User: What surface does this nanobody cover on its target, 2-hydroxy-6-oxo-6-phenylhexa-2,4-dienoate hydrolase?

Target: MKFYRLGKKENPVIFLLPGTCCHWKANFGGVIPLLTDVFQVVCVSYDGFDETEQTEFPDMLTETKRLESYIQKKFGGRICAAYGCSLGGSFVGLLIQRRKIQIEHGILGSSDLDQAGALKAGLEAALISGILARMFRKGTLPGFMKKRLEKKPPKEQEYYQKMLEMFGVGSTRMSFVTVRSIRRQFYSDLVTPLETDISVPGTTIHCFYAAKMGEEYLQRYQKHFRQPDIRRQELQHEELLVSYPEKWAEEVKSCCGLLHL

Starting nanobody: QLQLVESGGGLVQAGGSMRLSCAASRNIEYAEYGWHRQAPGKQRELVAKIFFGYPNYADSVKGRFTISRDNTKNTVYLQMNSLKVEDTAVYYCAAKDLTDGEDYWGQGTQVTVSS

This is the structural model for those sequences.
Amino acid sequence: MKFYRLGKKENPVIFLLPGTCCHWKANFGGVIPLLTDVFQVVCVSYDGFDETEQTEFPDMLTETKRLESYIQKKFGGRICAAYGCSLGGSFVGLLIQRRKIQIEHGILGSSDLDQAGALKAGLEAALISGILARMFRKGTLPGFMKKRLEKKPPKEQEYYQKMLEMFGVGSTRMSFVTVRSIRRQFYSDLVTPLETDISVPGTTIHCFYAAKMGEEYLQRYQKHFRQPDIRRQELQHEELLVSYPEKWAEEVKSCCGLLHL
Amino acid sequence: QLQLVESGGGLVQAGGSMRLSCAASRNIEYAEYGWHRQAPGKQRELVAKIFFGYPNYADSVKGRFTISRDNTKNTVYLQMNSLKVEDTAVYYCAAKDLTDGEDYWGQGTQVTVSS
């Protein structure tokens, strides 16, 4: 696991946790400069998803322990914030519930928090990993998906194009990623339990609730967290991050009480 | 220590196109590059910036200007299309090293758009 530190060392520390199968640059490259004015930004690069290393993704719990060890060693076990994009929000939840480190502000970005039994999770992970690995190696979008995208209104086409760029689809940049790493990430996210009614003294939990995902996800946030700060957005999955980066940065700073600094 | 040298400015007719170049004297791994401009009697304003191939633009230039970077040449470009008289300014290349927050500026290049 690699960590990339940007911004002034005296600034409050925020960890940026990528989404499923995302490279940290593709996920956060458009927003990092908007945070470094008030944060020391730590960009997390998961095992199996960093082109500078020959690693494979192990599982969510192993990666969470590696995050905890790094935070303990480099920051004395205390950070200002952690932002999790989609799957990264599951890591935020795991970090908070394990209480091995102190996080003042946990921020979940459009997280689905899906859970499944081992058999179903194994079947889904196997199917998705084969499809996505092939897309990464070819560097192209399947023709039927491309035709479907071309029929959408221009604003939706722009959003989906940005989402594809975030996932590294349409190029060979992710061709180094193994099927095994993709499968392990999908599987372990589905089977790694998240507690209910999580409440940790000194930790505020903020949920960027993308309302176009459905009200089911609001209920998951309210199930898992005691009195979460729900920030409702009439947007699609991660649309705030990819289409409105300045507004995203304002919301992150607001969660931490650092807006207007 | 880091030197930024702009080139490509000059006189152009309204509706025309121009490409500015900014050569950096060395590679900075985590740099945000940008173009700013200052018209006579006005404050310097951001035109465009880029980090890892992710550009951002001022509203006044969206759809007309394109910022890009060639890492092999340590060069940042500003492609300016559909130029207007109000685009007349001195254009400055800038870099911010995001690891330490150091700012670097070029000397500027004049762009004059005639009607």

Reply: It covers a largely nonpolar patch near the target's N-terminus: strand residue L6, neighbouring G7, and the helices and loop from W24 to P33. Binder residues Y30 and E32 reach it from CDR1, F51, F52 and Y54 from CDR2, and L98 from CDR3, numbered sequentially rather than by an antibody scheme. All complexes here are modelled, so every outcome is a prediction, not a measurement. Each variant is compared with the template, the best design so far.

User: What does F to L at position 52 do?

Reply: It ranks higher and becomes the template. The phenylalanine lies against target W24 and K25, while leucine keeps the K25 contact. A smaller hydrophobic group may fit more easily, though the contacts alone don't explain the gain.

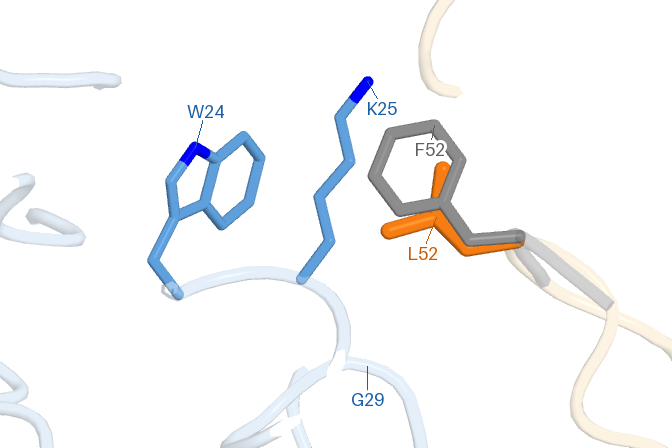
F to L at position 52, with the old side chain gray, the new one orange and target W24, K25 and G29 blue. Only one of the repeated predictions is pictured each time, with dashes for its possible hydrogen bonds; the text goes by what most predictions agree on, which may be fewer bonds.

User: And E to K at position 32?

Reply: By the model, this variant is far less likely to bind, so glutamate stays. Both side chains touch target P33. The mutation reverses the charge, which may be the trouble, but no particular repulsion is evident.

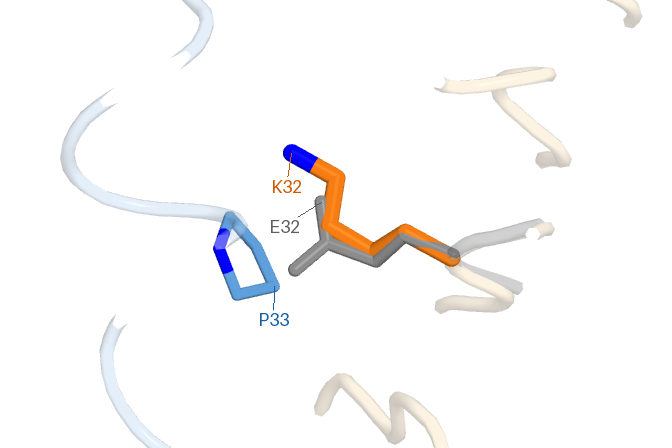
E to K at position 32, beside target P33.

User: What about L to V at position 98?

Reply: The modelled interface deteriorates sharply. Leucine contacts target L6, P33 and T36, and its backbone hydrogen-bonds to that of G7. Valine keeps P33 and T36 but loses L6 and the bond, perhaps because it is shorter and branches next to the backbone. Added contacts from binder Y54 to target K25 and A26 don't compensate, and leucine is retained.

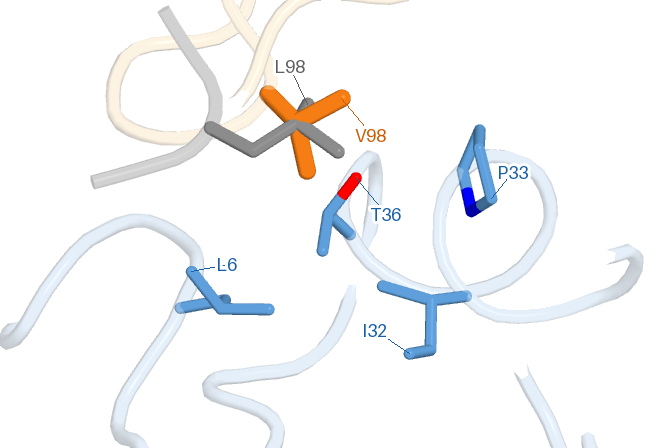
L to V at position 98, with target L6, I32, P33 and T36.

User: How does Y to D at position 30 fare?

Reply: It ranks far lower and is dropped. In the template, tyrosine rests against target Y4, L6 and W24, whereas the aspartate variant cannot be placed reliably. A carboxylate is probably costly to bury against such hydrophobic residues.

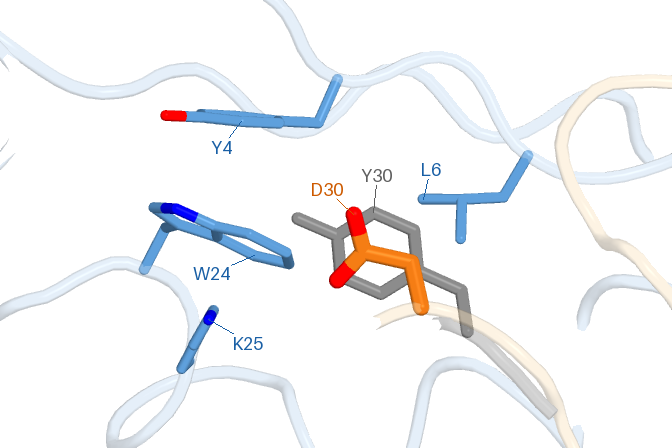
Y to D at position 30, with target Y4, L6, W24 and K25.

User: What happens with G to M at position 101?

Reply: The modelled interface improves, and the mutation joins the template. This CDR3 glycine only grazes target K8, but methionine reaches G7, K8 and T36. Its long, flexible side chain seems to cover surface that glycine leaves open.

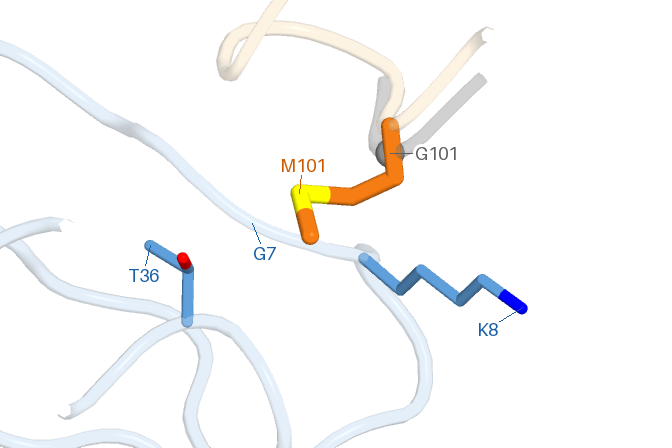
G to M at position 101, with target G7, K8 and T36.

User: And L to Q at position 52?

Reply: That ranks lower, so leucine remains. In the current template it touches both W24 and K25 on the target. Glutamine holds only K25, which binder Y54 now also contacts. A polar amide is probably a poorer neighbour for the tryptophan ring.

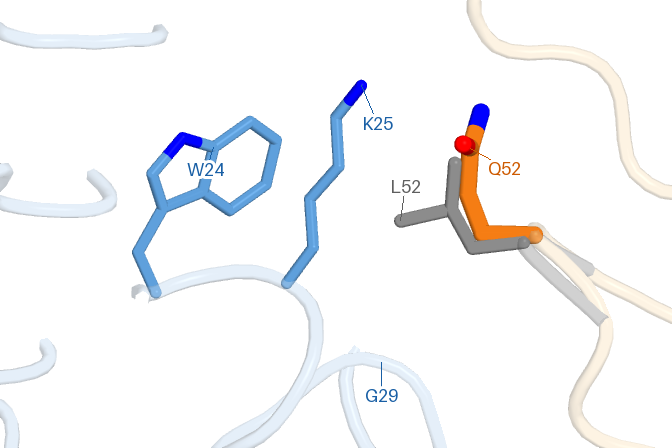
L to Q at position 52, with target W24, K25 and G29.

User: What comes of Y to F at position 54?

Reply: The model makes this variant more likely to bind, and it is the new template. Tyrosine lies over target G29 and G30 and hydrogen-bonds to the A26 backbone. Phenylalanine gives up that bond but sits against all three residues, while binder L52 gains contact with G29. Glycines leave the backbone accessible to a flat ring, and that fit appears to matter more than the hydroxyl.

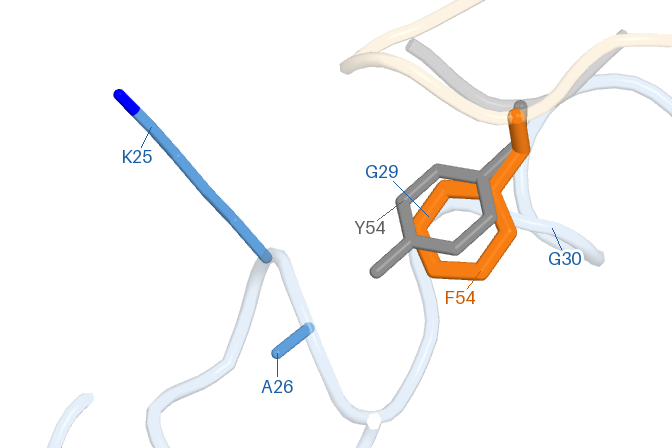
Y to F at position 54, with target K25, A26, G29 and G30.

User: What about A to G at position 31?

Reply: The ranking hardly moves, and alanine stays. Neither residue makes lasting contact with the target from this CDR1 position, which may be why the methyl group matters little.

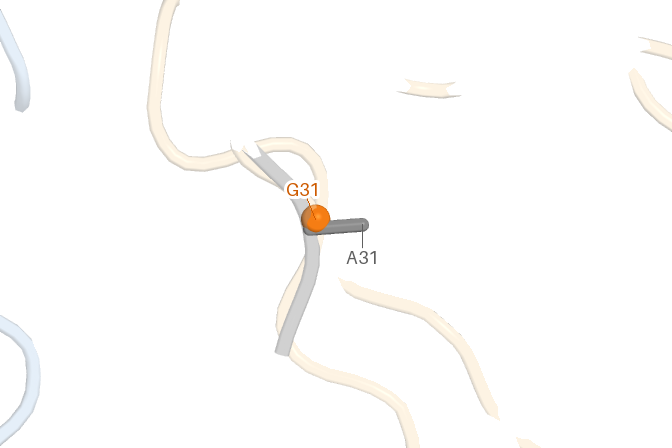
A to G at position 31, with no target residue near enough to draw.

User: And E to L at position 32?

Reply: It ranks about level, leaving the template unchanged. Leucine meets target P33 just as glutamate does. The negative charge thus seems dispensable, and the lysine result more plausibly reflects a penalty for positive charge.

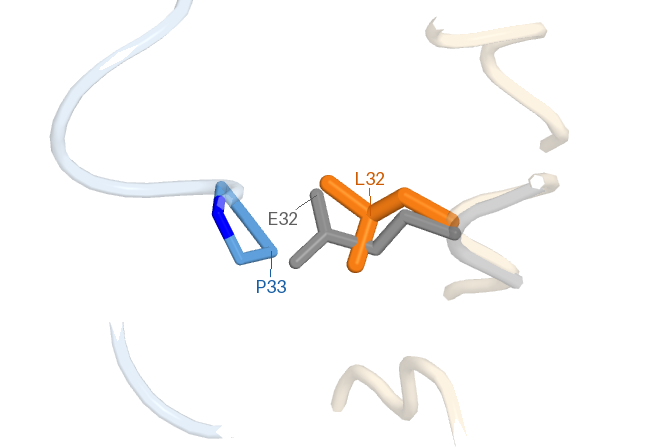
E to L at position 32, beside target P33.

User: How does L to N at position 98 compare?

Reply: It is much less likely to bind, by the model, and is set aside. Asparagine preserves the backbone bond to target G7 and adds a hydrogen bond to T36, but loses leucine's contacts with L6 and P33. Binder Y30 also parts from target Y4, and binder L52 from target G29. Hydrogen bonds apparently cannot replace nonpolar packing here.

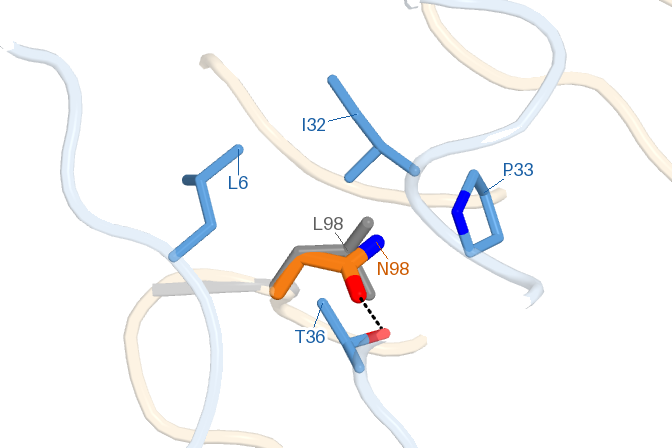
L to N at position 98, with target L6, I32, P33 and T36.

User: What does F to V at position 51 do?

Reply: The modelled interface deteriorates greatly, so phenylalanine is kept. Its ring nestles among target G29, I32 and P33, while valine merely brushes L6. Binder E32 and L98 also lose target P33, and binder L52 loses G29. The ring seems to be an anchor that holds the surrounding loops against the target.

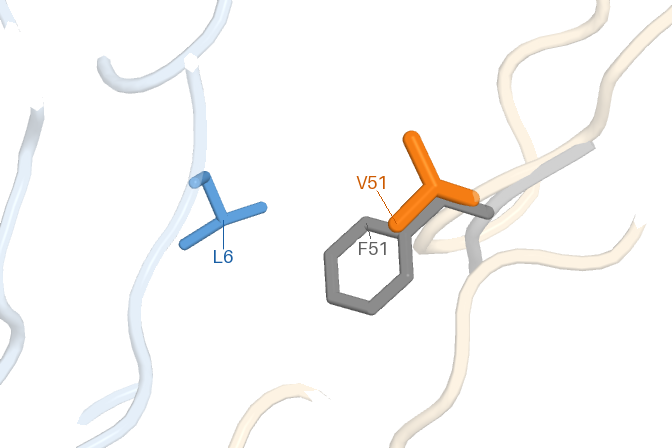
F to V at position 51 near target L6, with the old binder laid onto the new pose.

User: And Y to V at position 30?

Reply: By the model, it is about as likely to bind, and the template keeps tyrosine. Valine retains target L6 but not Y4 or W24, while binder E29 gains packing and a salt bridge with target K25. That may offset the lost surface. Alongside the aspartate result, this suggests that hydrophobic character matters more here than a ring.

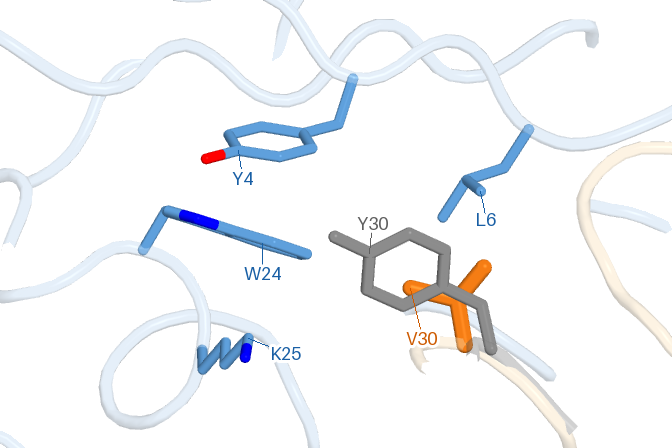
Y to V at position 30, with target Y4, L6, W24 and K25.

User: What happens with G to T at position 53?

Reply: The rank is essentially unchanged, and glycine stays. Neither residue consistently touches the target from this spot in CDR2. Neighbouring L52 loses its contacts with target W24 and G29, at no evident cost.

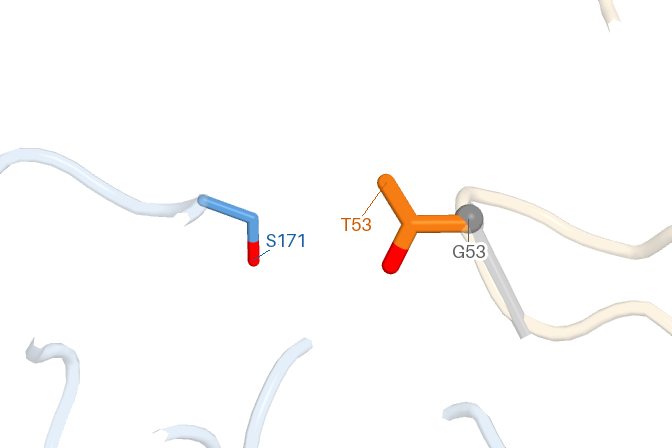
G to T at position 53, with target S171.

User: What about L to M at position 98?

Reply: The modelled interface holds steady, so the mutation is not carried forward. Methionine keeps the backbone bond to target G7 and the contact with P33, exchanging L6 for T36, while binder F51 loses target G29. Unlike valine or asparagine, it preserves the bond and nonpolar packing together, which may explain why it is tolerated.

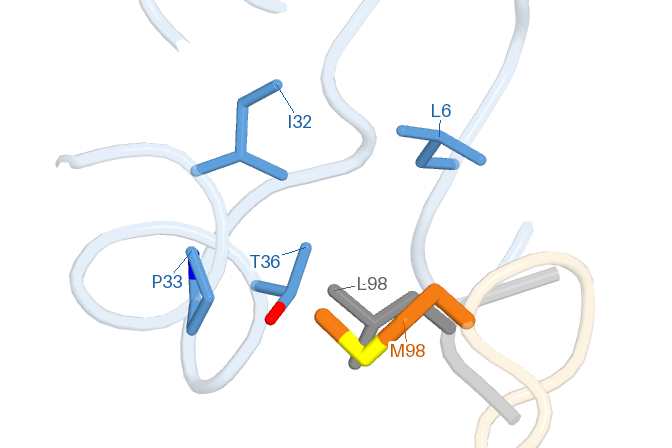
L to M at position 98, with target L6, I32, P33 and T36.

User: How does F to I at position 51 fare?

Reply: It ranks far lower, and the template stands. Isoleucine loses the ring's contacts with target G29, I32 and P33, scarcely reaching L6, and the nanobody shifts position. Binder Y30, E32 and L52 come away from target L6, P33 and G29 respectively. Y30 instead hydrogen-bonds to target H23, and binder E29 lands against target T52, close to the like charge of target E51. As with valine, a branched aliphatic group seems unable to replace the broad ring.

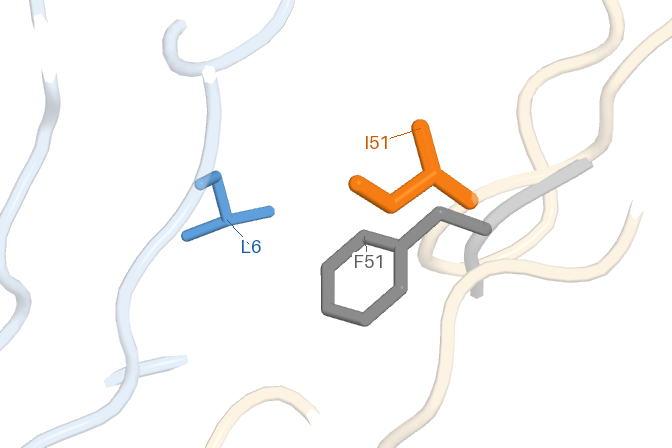
F to I at position 51 near target L6, with the old binder laid onto the new pose.

User: Which design ranks highest overall?

Reply: The one combining F to L at position 52, Y to F at position 54 and G to M at position 101. It ranks far above the start, and its interface is predicted with confidence.

Its sequence: QLQLVESGGGLVQAGGSMRLSCAASRNIEYAEYGWHRQAPGKQRELVAKIFLGFPNYADSVKGRFTISRDNTKNTVYLQMNSLKVEDTAVYYCAAKDLTDMEDYWGQGTQVTVSS

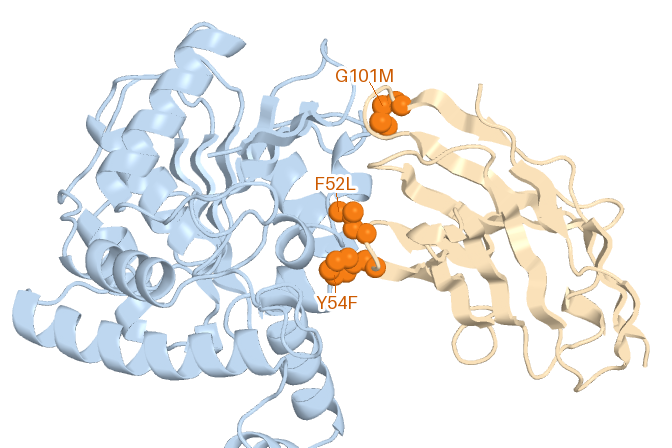
The whole final complex, with the target pale blue, the binder pale orange and the side chains that differ from the start as orange spheres.

User: So what does this target want from a binder?

Reply: The predictions favor hydrophobic coverage from all three CDRs. At the centre, binder F51 sets an aromatic ring against target G29, I32 and P33, and leucine or methionine at position 98 combines packing on P33 with a backbone bond to G7. Around them, the model prefers leucine at 52 beside target W24 and K25, phenylalanine at 54 over A26, G29 and G30, and methionine at 101 reaching G7, K8 and T36. Binder position 30 accepts tyrosine or valine against target L6, and position 32 accepts glutamate or leucine.

The changes the predictions disfavor are valine or isoleucine at 51, valine or asparagine at 98, aspartate at 30, lysine at 32 and, less severely, glutamine at 52.